The starting design was a 90-residue minibinder modelled against a largely helical face of a FIMAH domain-containing protein from Paenibacillus.

Target sequence: MDLAVLENILNQYMASGEVKVPLANQLSQSIKQARHQWDKGSADQAVKKLEDFQKHLNKKSMAPYVTEAAKRTLHSRSQSLIQVWSS

Starting binder sequence: NEEDEDDPNFMLDNALEGPPPGESVEDYVSRMESKYGDSDTLAEVVSKIDPSDIDFYIEELTKLLKSLEAAGVTALAKFVKKVLKLLKSR

Binder helix 1 laid Asp13, Leu16 and Glu17 along target Gln33 and Gln29, while helix 4 set Phe56 against target Lys32, Gln33 and His36. Acidic binder residues paired with target Lys32, Lys40 and Lys49, and a binder loop rested Pro21 on target Met62. All structures and outcomes here were computed, and none was measured in a lab.

The model suggested that E17R made little difference to recognition of the target. Binder Glu17 had rested against target Gln29; arginine kept that contact, reached target Gln26 and hydrogen-bonded to target His56. The added contacts brought no clear benefit, so the starting design remained the current lead.

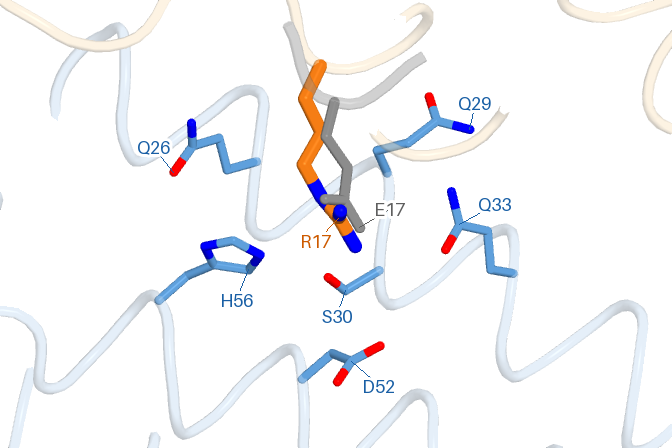
E17R is shown with the old side chain in gray, the new one in orange and target residues, including Gln26, Gln29 and His56, in blue. In every panel, a dashed line is a polar contact in that particular model; the text follows the consensus of the predictions, so the two can differ.

The predicted interface for F56Y was worse than that of the current lead. Binder Phe56 had lain against target Lys32, Gln33 and His36, but the tyrosine variant could not be placed reliably. The added hydroxyl may have been hard to accommodate there.

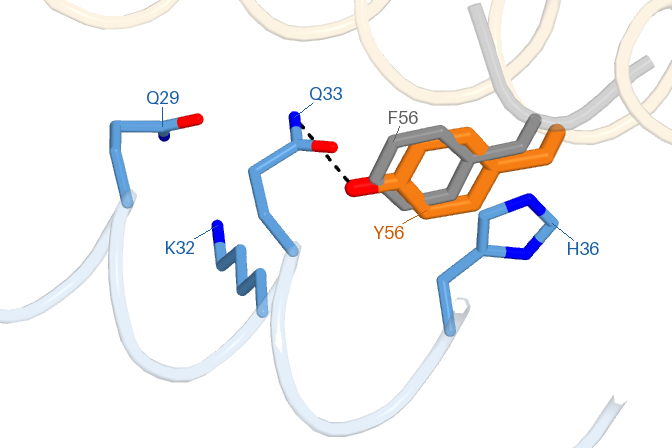
F56Y is shown beside target Lys32, Gln33 and His36.

E2Q gave essentially no change in predicted binding. Neither glutamate nor glutamine made a lasting target contact from this spot in the binder's N-terminal loop, which probably explained the indifference. The edit was not kept.

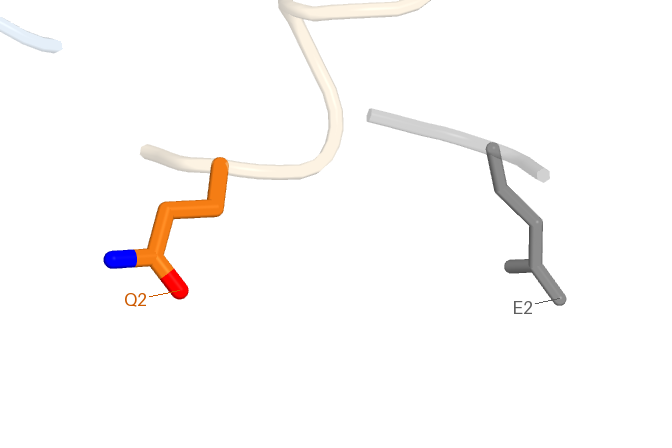
E2Q is shown with the old binder laid onto the new pose and no target residue near enough to draw.

In the D50N variant, the binder's modelled hold on the target was weaker. Asp50, in the binder loop before helix 4, had formed a salt bridge with target Lys40, and with asparagine the docking became uncertain. Since the two side chains are similar in size, the lost charge was the likely cause.

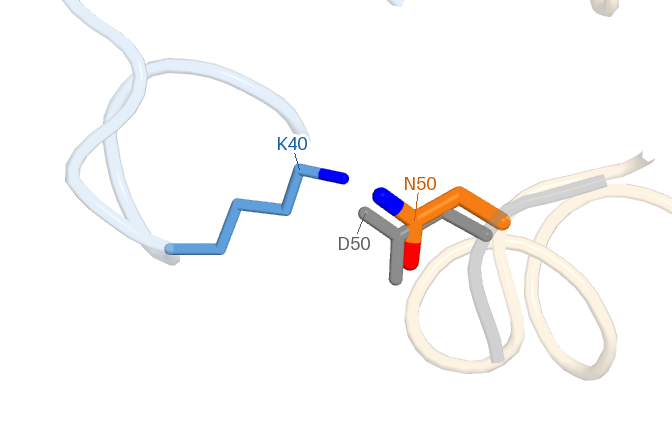
D50N is shown next to target Lys40.

In the E17N variant, predicted recognition of the target was better. This helix 1 position exchanged its contact with target Gln29 for one with Gln26. A short, neutral amide may have suited the glutamine-rich surface better than a long side chain of either charge. The variant became the current lead.

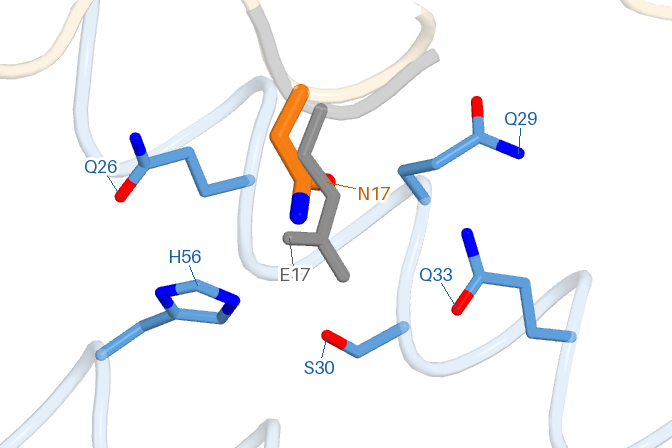
E17N is shown among target Gln26, Gln29 and His56.

With D13N, the binder was predicted to grip the target better. In the current lead, Asp13 on helix 1 had leaned on and hydrogen-bonded to target Gln33 while pairing with target Lys49. Asparagine retained only the hydrogen bond. Perhaps partly burying the charge had cost more than the salt bridge returned. The current lead became E17N+D13N.

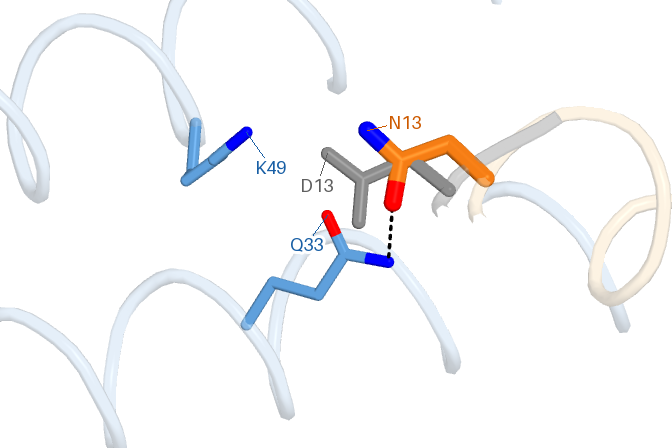
D13N is shown with target Gln33 and Lys49.

The model suggested that F56Y, now made on E17N+D13N, greatly hindered recognition. Binder Phe56 had still sat against target Lys32, Gln33 and His36, and tyrosine again left no dependable binding arrangement. A loss in both backgrounds pointed to a preference for the ring without a hydroxyl.

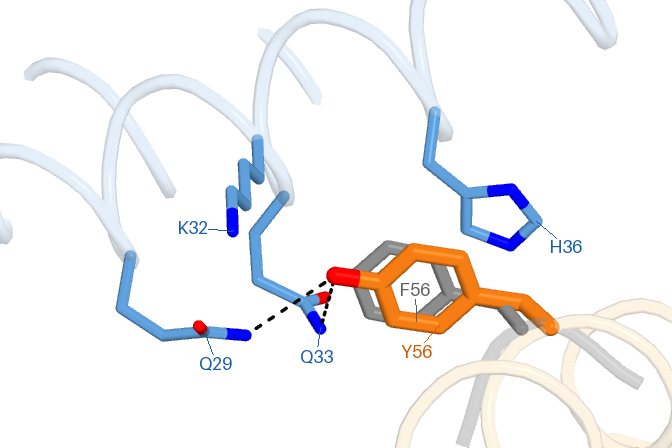
F56Y is shown against target Gln29, Lys32, Gln33 and His36.

The computed interface for D53M was far worse than that of the current lead. Asp53 on binder helix 4 had hydrogen-bonded to target His36 and Gln37 and formed a salt bridge with Lys40. With methionine the binder sat differently, and the side chain lay against target Gln33, His36, Gln37 and Lys49. Nonpolar packing apparently could not replace the polar network.

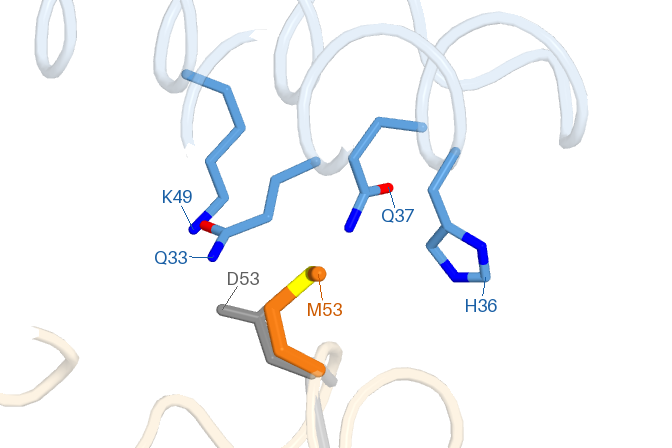
D53M is shown near target Gln33, His36, Gln37 and Lys49, with the old binder laid onto the new pose.

D53E gave a far worse predicted binder. Glutamate preserved the charge, yet no trustworthy placement emerged. Together with the methionine result, this suggested that the links to target His36, Gln37 and Lys40 depended on a carboxylate at aspartate's shorter reach.

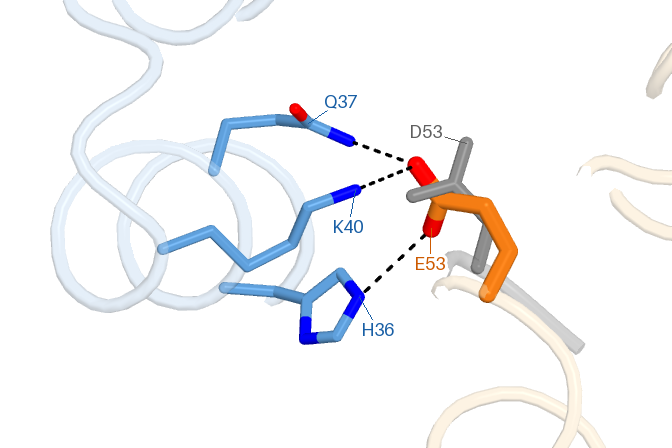
D53E is shown beside target His36, Gln37 and Lys40.

In the D4F variant, the binder's predicted hold was weaker. Asp4, in the binder's N-terminal loop, had sat near the similarly charged target Asp52. Phenylalanine removed that repulsion and rested against target Asp52 and Lys55, so the contacts did not explain the loss.

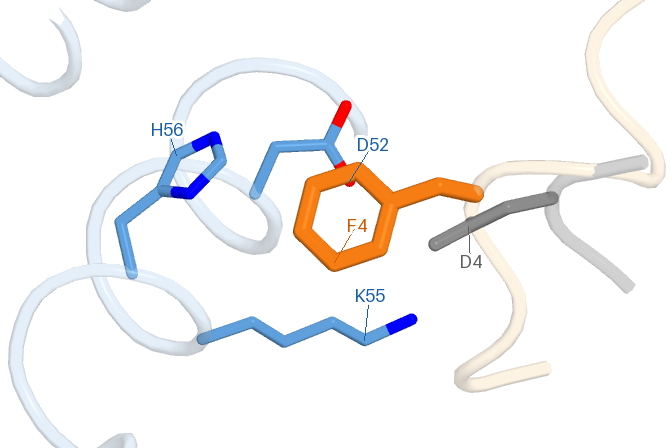
D4F is shown with target Asp52, Lys55 and His56.

In the P21Y variant, modelled recognition was much poorer. Binder Pro21 had nestled against target Pro22, Met62 and Tyr65. Tyrosine traded Pro22 for target Ser61 and hydrogen-bonded to Tyr65, while binder Glu60 gained a hydrogen bond to target Gln29. The large ring may have fitted this loop site poorly despite the new bonds.

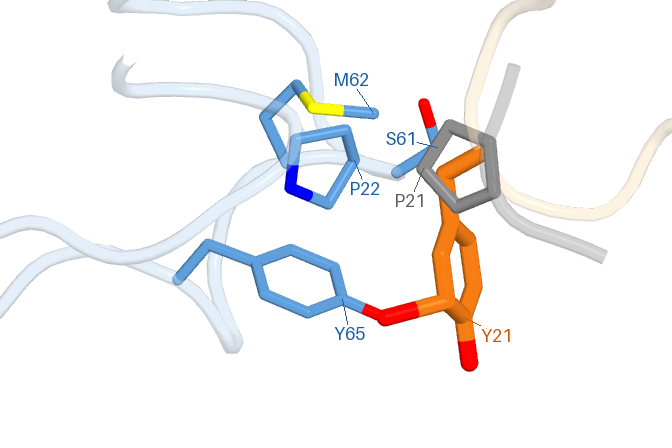
P21Y is shown among target Pro22, Ser61, Met62 and Tyr65.

With N17A, the binder was expected to grip the target far worse. Alanine on helix 1 touched target Gln26 just as asparagine had, so no lost partner accounted for the drop. The amide may have offered a polar fit that a methyl group lacked.

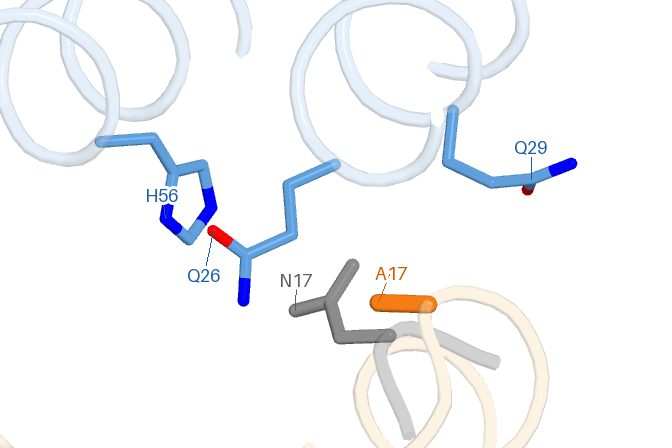
N17A is shown near target Gln26, Gln29 and His56.

The model suggested that S52H severely hindered recognition. Ser52 on binder helix 4 had hydrogen-bonded to target Lys40, whereas histidine only grazed target His36 and Lys40. Binder Glu60 again gained a hydrogen bond to target Gln29, but losing the small, well-placed hydroxyl probably mattered more.

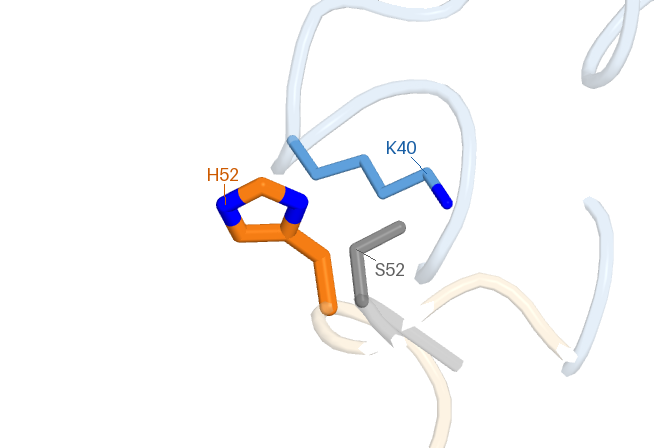
S52H is shown beside target Lys40.

The predicted interface for L16M was far worse than that of the current lead. Leu16 on binder helix 1 had pressed against target Gln29, and methionine left the binder's position unresolved. Branched leucine may have provided a firmer surface than the more flexible chain.

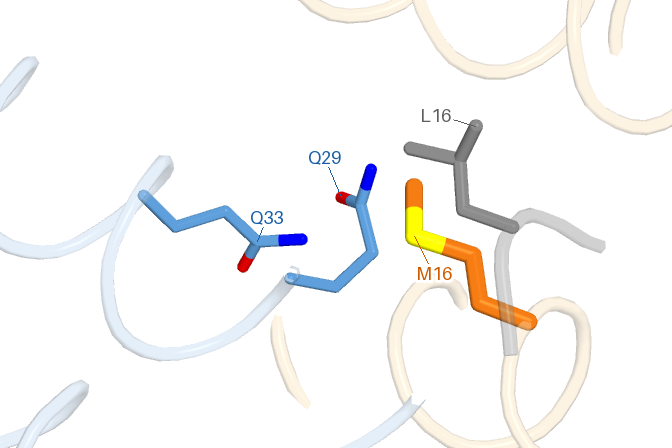
L16M is shown with target Gln29 and Gln33.

P21A gave a better predicted binder. Alanine in this binder loop gave up target Pro22 but stayed against Met62 and Tyr65. Binder Glu60 gained its hydrogen bond to target Gln29, though that bond had also accompanied large losses with P21Y and S52H. A small side chain, free of proline's backbone constraint, may have let the loop settle more comfortably. The current lead became E17N+D13N+P21A.

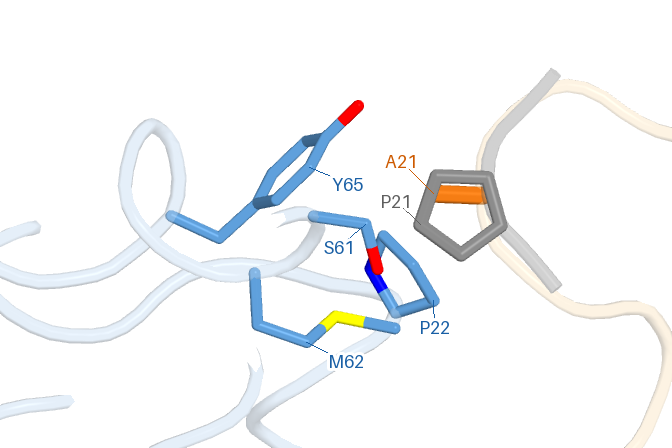
P21A is shown among target Pro22, Ser61, Met62 and Tyr65.

In the E2Q variant of this lead, the binder's computed hold was much weaker. Binder Glu2 had by now formed a salt bridge with target Lys59, which glutamine merely brushed. Neighbouring Glu3 also lost its contact with target Asp52 and its hydrogen bond to target His56. The once-harmless edit had presumably become costly because Glu2 now engaged the target, and it was not kept.

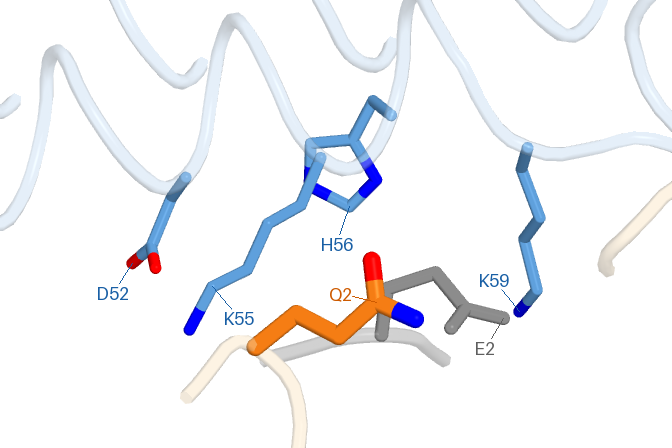
E2Q is shown near target Asp52, Lys55, His56 and Lys59.

The best design overall was E17N+D13N+P21A, which had a confidently modelled interface and was predicted to bind far better than the starting design.

Final binder sequence: NEEDEDDPNFMLNNALNGPPAGESVEDYVSRMESKYGDSDTLAEVVSKIDPSDIDFYIEELTKLLKSLEAAGVTALAKFVKKVLKLLKSR

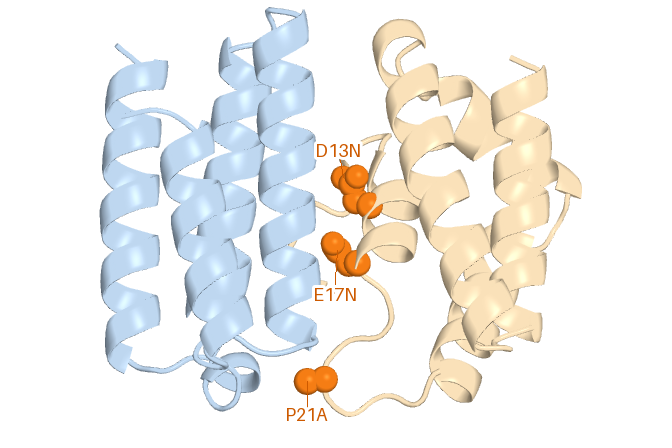
The final complex is shown with the target in pale blue, the binder in pale orange and side chains that differ from the start as orange spheres.

Against this target, the predictions favored acidic binder residues facing its lysines: Glu2 at Lys59, Asp7 at Lys49, Asp53 at Lys40 and Glu60 at Lys32, although Asp7 and Glu60 were never varied. On binder helix 4, they preferred a small hydroxyl at Ser52 for target Lys40, a short carboxylate at Asp53 that also reached target His36 and Gln37, and a plain aromatic ring at Phe56. On helix 1, they favored neutral Asn13, Leu16 and Asn17 against target Gln33, Gln29 and Gln26 respectively, followed in the loop by a small Ala21 against target Met62 and Tyr65.

The predictions argued against bulky rings at binder positions 4, 21 and 52, trimming Asn17 to alanine, and neutralizing Glu2 once it was engaged or Asp50 in the starting design. They also disfavored a nonpolar replacement for Asp53, and even the conservative edits D53E, L16M and F56Y, which suggested that side-chain shape mattered as well as chemical class.